# A nanobody against an Asgard VCBS repeat protein

The target is a VCBS repeat-containing protein from the Asgard group of archaea, and the sequence here may be just one of its domains. The site combines an N-terminal loop, a face of β-strands and a loop nearer the C-terminus.

Target sequence: MVQGVSAVSSRFQVTIENAYYADVDGDGQEDDVIIEYLCEVTEGYKSPSKTDFYFTLTLPSGAQLLAMVTLVGKFDTIRIRLTWFDSAWESGWYNVLIDALAFGGSVYGYTTDSYDFDPPTGSGTGDPHIKVTVL

Starting nanobody: QVQLVESGGGLVQPGGSLRLSCAASRSLSDFLLVGWYRQAPGKERESVASHTIRGFTFYADSVKGRFTISRDNAKNTVYLQMNSLKPEDTAVYYCTTEDLLTPKESWGQGTQVTVSS

Residues are numbered sequentially along each chain, not by an antibody scheme. All structures and changes in binding are computed, and none has been checked by experiment. Each trial makes one mutation in the baseline, the best design up to that point.

## CDR3 and CDR1 near target Arg11 and Tyr110

Trial 1 is E105L, in CDR3. The binder's Glu105 hydrogen-bonds to target Ser10 and forms a salt bridge with target Arg11. The E105L variant's predicted engagement with the target fades sharply, and the baseline stands. No reliable binding pose emerges. Leucine can supply neither polar interaction, which suggests that this part of the target needs an acidic partner.

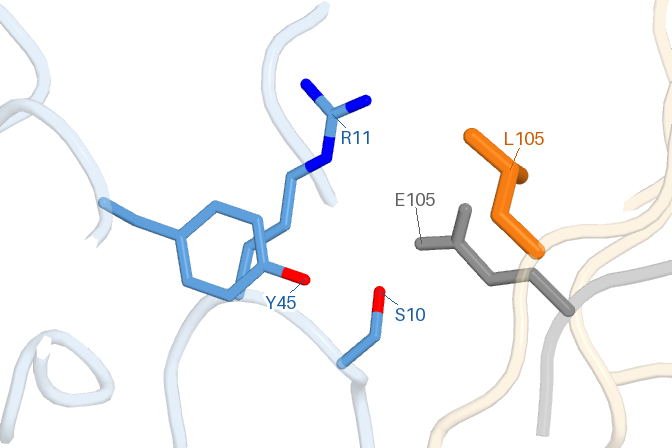
E105L beside target Ser10, Arg11 and Tyr45, with the old side chain in gray, the new one in orange and the target's residues in blue. These views use one predicted model apiece and draw its polar contacts as dashes; the text counts only contacts that most of the models share.

Trial 2 is L33T, in CDR1, where Leu33 only grazes target Tyr110. As long as L33T is included, the binder is predicted to outbind the baseline, so the mutation is carried forward. Thr33 settles against Tyr110, and the binder's Ser50 and Phe58 gain contact with target Tyr108, although its Glu98 loses a hydrogen bond to target Ser10. The shorter, β-branched side chain probably lets the two surfaces fit more closely.

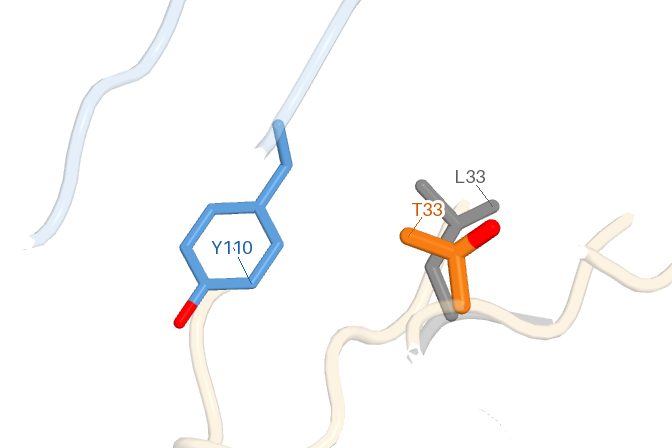
L33T beside target Tyr110.

Trial 3, T33E, replaces the threonine that now rests against target Tyr110. Once T33E is in the sequence, predicted affinity is lower, and Thr33 stays. Glu33 makes only glancing contact with target Val107 and Tyr110. The binder's Glu98 regains its bond to target Ser10, but its Leu100 leaves target Ala7. A long, charged side chain seems a poor match for this largely nonpolar patch.

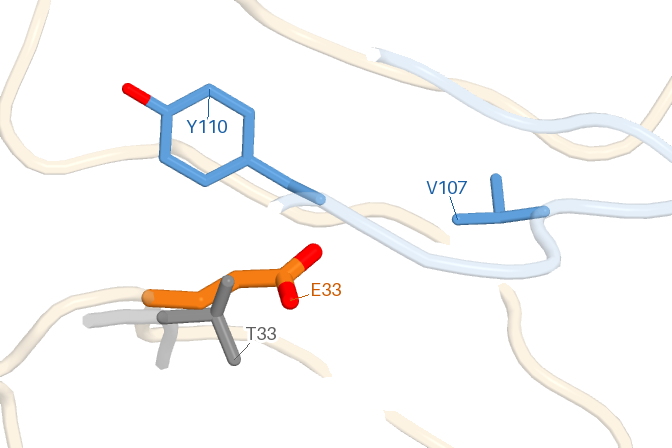
T33E beside target Val107 and Tyr110.

## CDR2 and the target's strands

Trial 4 is F56N. The binder's Phe56 lies across target Tyr54, Asp99, Leu101 and Tyr110. The variant's engagement with the target likely weakens greatly in the model, and the mutation is dropped. The complex cannot be placed with confidence. Asparagine is smaller and polar, so it presumably cannot cover the aromatic and aliphatic surface that the phenyl ring does.

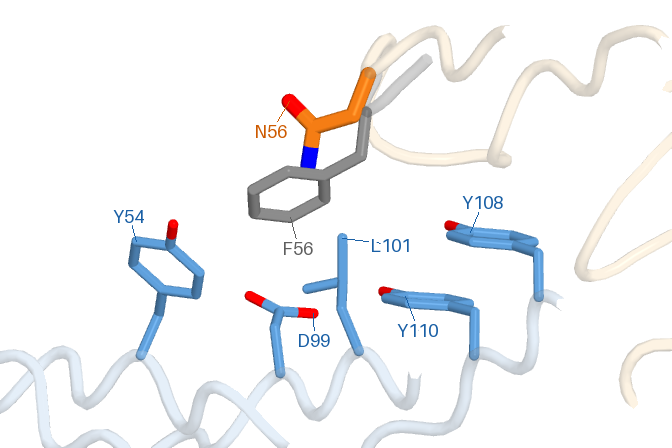
F56N, laid onto the baseline's pose, among target Tyr54, Asp99, Leu101, Tyr108 and Tyr110.

Trial 5 is S50E, at a CDR2 serine that touches target Tyr108. With S50E included, the binder is expected to underperform the baseline, which keeps Ser50. Glu50 merely brushes target Arg11 and Val107, and no salt bridge appears. The binder's Glu98 gains contact with target Ser9, while its Leu100 loses target Ala7. The likely cost is a carboxylate brought into the interface without a good partner.

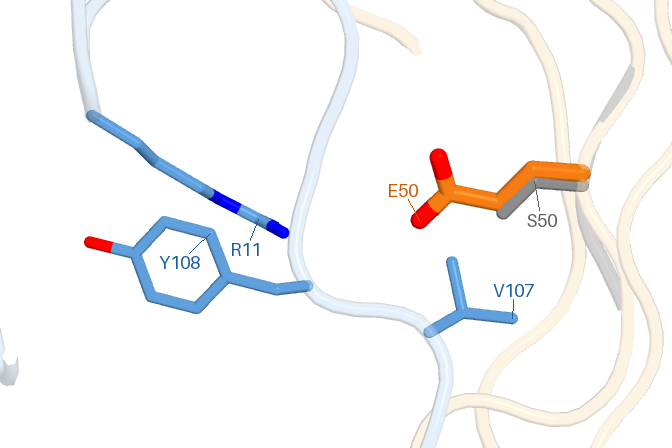
S50E beside target Arg11, Val107 and Tyr108.

## CDR3 along the target's N-terminal loop

Trial 6 is L100F. The binder's Leu100 nestles against target Val5 and Ala7, and its backbone hydrogen-bonds to that of target Val8. Once L100F is in the sequence, computed affinity is far lower, so leucine is retained. The model finds no dependable arrangement for the pair. Both residues are hydrophobic, which points to shape: a broad, rigid ring may not fit where leucine does.

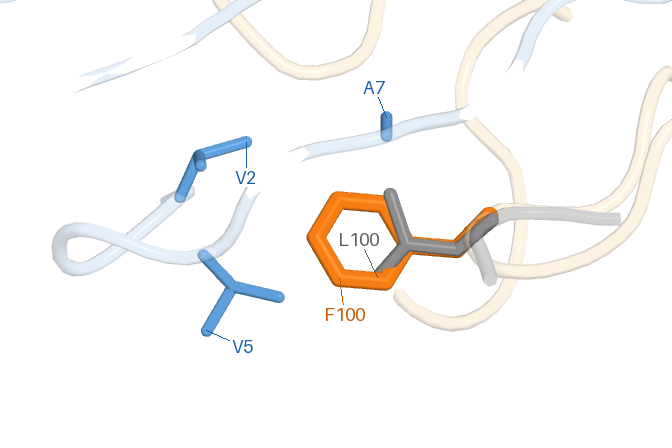
L100F beside target Val2, Val5 and Ala7.

Trial 7 is T102S, at a binder threonine in marginal contact with target Val8. The T102S variant's predicted engagement remains steady, and the baseline is unchanged. Ser102 touches Val8 just as lightly. The missing methyl group apparently contributes little to the interface.

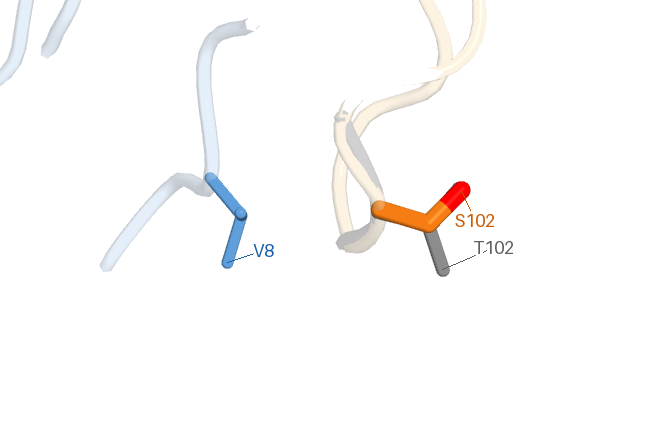
T102S beside target Val8.

Trial 8 is E98Y. In the baseline, the binder's Glu98 forms a salt bridge with target Arg11. As long as E98Y is included, the binder is predicted to fall far short of the baseline, and Glu98 stays. No credible pose is obtained. Tyrosine removes the negative charge and adds a bulky ring, and either change could be responsible.

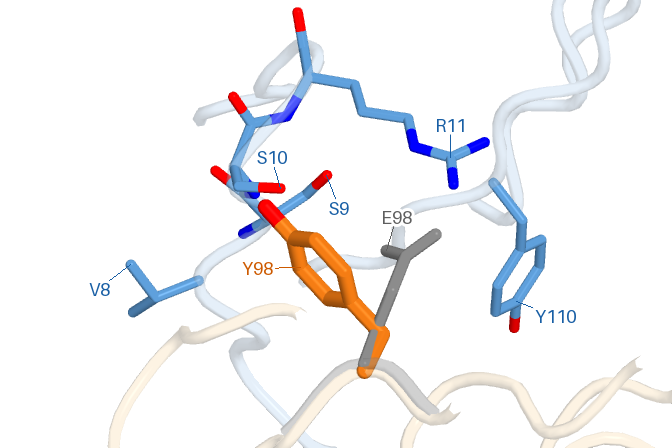
E98Y, laid onto the baseline's pose, near target Val8, Ser9, Ser10, Arg11 and Tyr110.

## CDR1 beside target Tyr110

Trial 9 is L32Y. The binder's Leu32 sits against target Ala7, Ser9 and Tyr110, bridging the N-terminal loop and a strand. With L32Y in the sequence, expected affinity is much lower, and the mutation is discarded. The variant's position on the target is left uncertain. A space that suits leucine may be too tight for a longer aromatic side chain tipped with a hydroxyl.

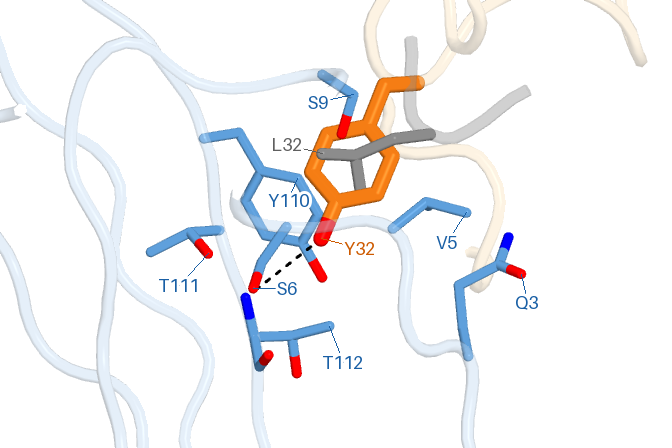
L32Y among target residues including Val5, Ser6, Ser9, Tyr110 and Thr112.

Trial 10 is T33G, again at the binder threonine that leans on target Tyr110. The T33G variant's modelled engagement fades markedly, so Thr33 remains. Gly33 holds no lasting contact, and the pose shifts. The binder's Tyr37 loses its hydrogen bond to target Arg11, and its Leu100 parts from target Val5 and Ala7. Glycine may leave a gap and loosen CDR1. Taken with leucine and glutamate, this suggests that position 33 needs a side chain, but a compact one.

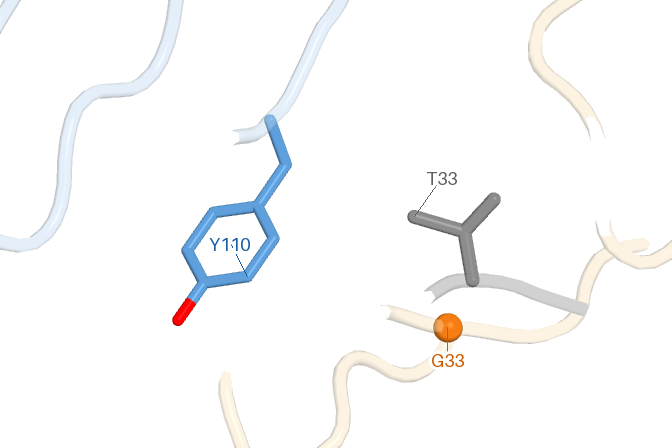
T33G beside target Tyr110.

## CDR2 from target Asp99 to Tyr108

Trial 11 is R54I. The binder's Arg54 lies along target Leu97 and Asp99 and forms a salt bridge with the aspartate. With R54I included, the binder is predicted to underperform the baseline by a wide margin, and arginine is kept. The prediction does not settle on a trustworthy complex. Isoleucine might still offer a nonpolar surface to Leu97, but it lacks the reach and charge to pair with Asp99, which probably explains the loss.

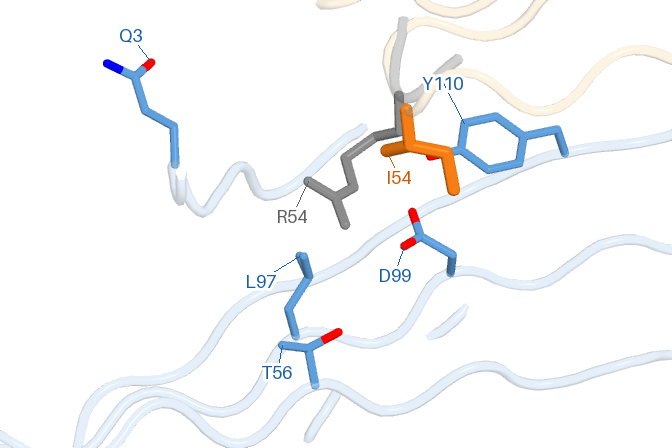
R54I, laid onto the baseline's pose, near target Gln3, Thr56, Leu97, Asp99 and Tyr110.

Trial 12 is F58M. The binder's Phe58 currently contacts target Phe103 and Tyr108. Once F58M is in the sequence, predicted affinity is much higher, and L33T+F58M becomes the baseline. Met58 fits against target Leu101, Phe103 and Val107.

The framework also joins in. The binder's Ser47 meets target Val107 and makes a backbone-to-backbone hydrogen bond with it, and its Ala60 reaches target Ser106. In exchange, binder Leu32, Ser50 and Phe56 lose contact with target Ser9, Tyr108 and Tyr110, respectively. Flexible methionine plausibly adapts to this hydrophobic cluster better than a rigid ring, letting the target's loop close against the framework.

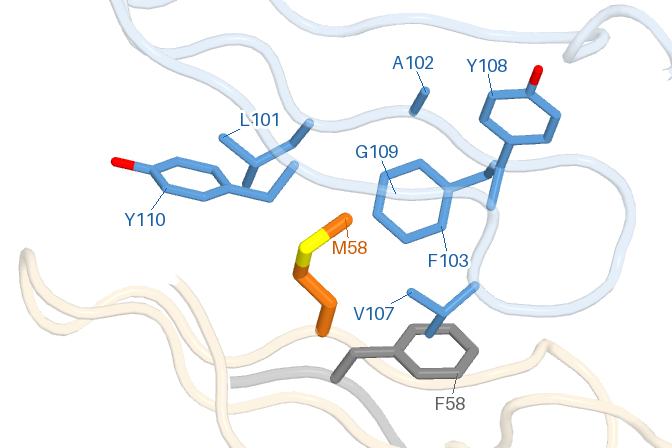
F58M among target residues including Leu101, Phe103, Val107, Tyr108 and Tyr110.

Trial 13 is S50L. In this baseline, the binder's Ser50 only skims target Val107. The S50L variant's computed engagement holds about level, and the mutation is not adopted. Leu50 makes firmer contact with target Val107 and Gly109, yet this brings no clear benefit. Since a larger residue fits here, glutamate's earlier penalty may reflect charge more than size, although it was tried before F58M.

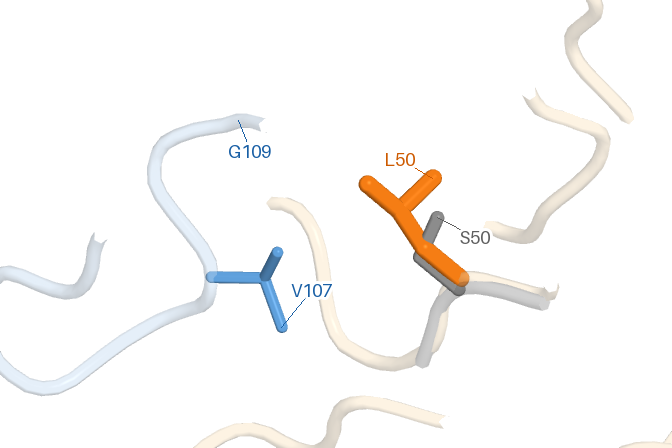
S50L beside target Val107 and Gly109.

## CDR3 near target Val8

Trial 14 is L101R. The binder's own Leu101 makes faint contact with target Val5, Ser6 and Val8. As long as L101R is included, the binder is expected to track the baseline closely, and the baseline stands. Arg101 just grazes Val8, and the backbone hydrogen bond between binder Leu100 and target Val8 is lost. Tolerance of such different chemistry suggests that this side chain mostly faces solvent.

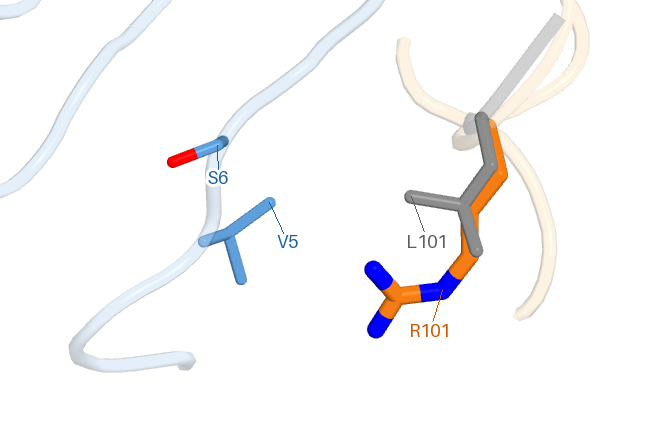
L101R beside target Val5 and Ser6.

Trial 15 is K104L, at a binder lysine with no persistent target contact. With K104L in the sequence, predicted affinity is essentially unchanged, and Lys104 stays. Leu104 does not engage the target either. Added hydrophobicity presumably has nothing to act on here.

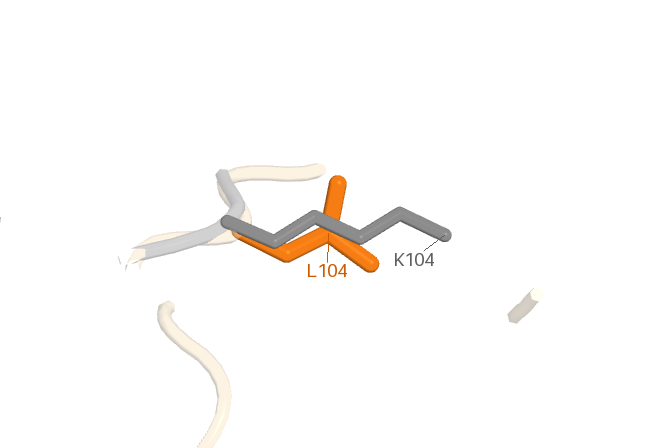
K104L, with no target residue close enough to be drawn.

Trial 16 is P103T. The binder's Pro103 rests against target Val8 and Ser10. The P103T variant's predicted engagement remains about the same, so proline is retained. Thr103 touches target Val8 and Ser9. Elsewhere, binder Ile53 leaves target Val2, binder Leu100 leaves target Val5, and the salt bridge from binder Glu98 to target Arg11 disappears. The contacts do not explain why these losses cost so little.

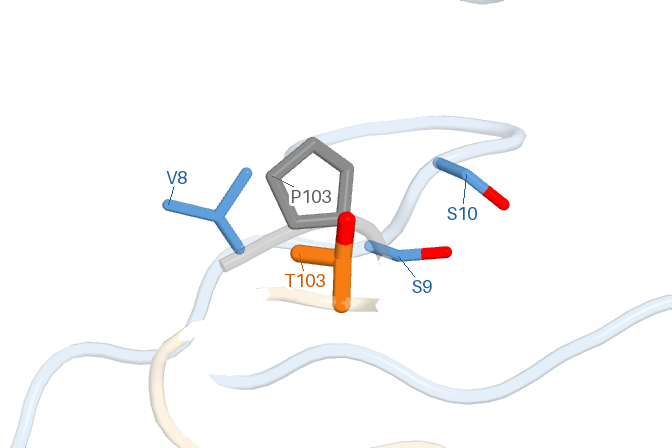
P103T beside target Val8, Ser9 and Ser10.

## The whole interface

The best design is L33T+F58M. It has a confidently modelled interface and is predicted to bind far better than the starting nanobody.

Final sequence: QVQLVESGGGLVQPGGSLRLSCAASRSLSDFLTVGWYRQAPGKERESVASHTIRGFTMYADSVKGRFTISRDNAKNTVYLQMNSLKPEDTAVYYCTTEDLLTPKESWGQGTQVTVSS

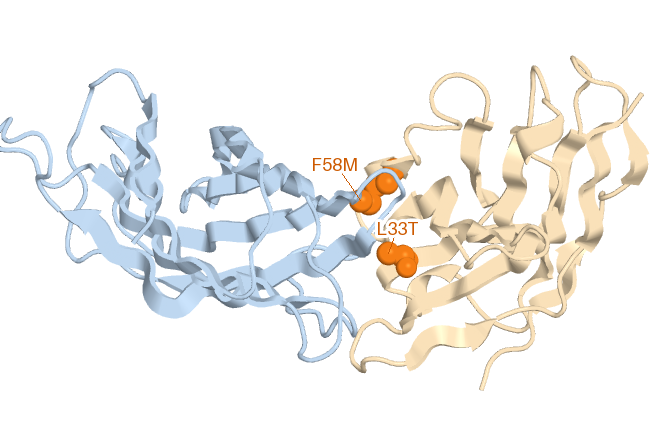
The whole final complex, with the target in pale blue, the binder in pale orange and the side chains that differ from the start as orange spheres.

The predictions favor a binder with complementary charges on either side of a closely fitted nonpolar patch. Target Arg11 is best met by the binder's Glu98 and Glu105, with a hydrogen bond from its Tyr37, and target Asp99 by the binder's Arg54. Replacing any of these charged binder residues with leucine, tyrosine or isoleucine, as tried here, is strongly disfavored. One model does tolerate losing the Glu98 salt bridge, so that residue's shape may matter too.

Between them, the predictions favor leucines at binder positions 32 and 100, a compact threonine at 33 against target Tyr110, and phenylalanine at 56 over target Tyr54 and Leu101. At binder position 58 they favor flexible methionine against target Leu101, Phe103 and Val107. This arrangement comes with backbone hydrogen bonds from framework Ser47 and Asp61 to target Val107 and Gly105, respectively.

The changes to avoid are aromatic rings at binder positions 32 and 100, glutamate at 33 or 50, glycine at 33 and a small polar residue at 56. Binder positions 101 to 104 accept the substitutions tried, as does position 50 with leucine, but none of these offers a predicted gain.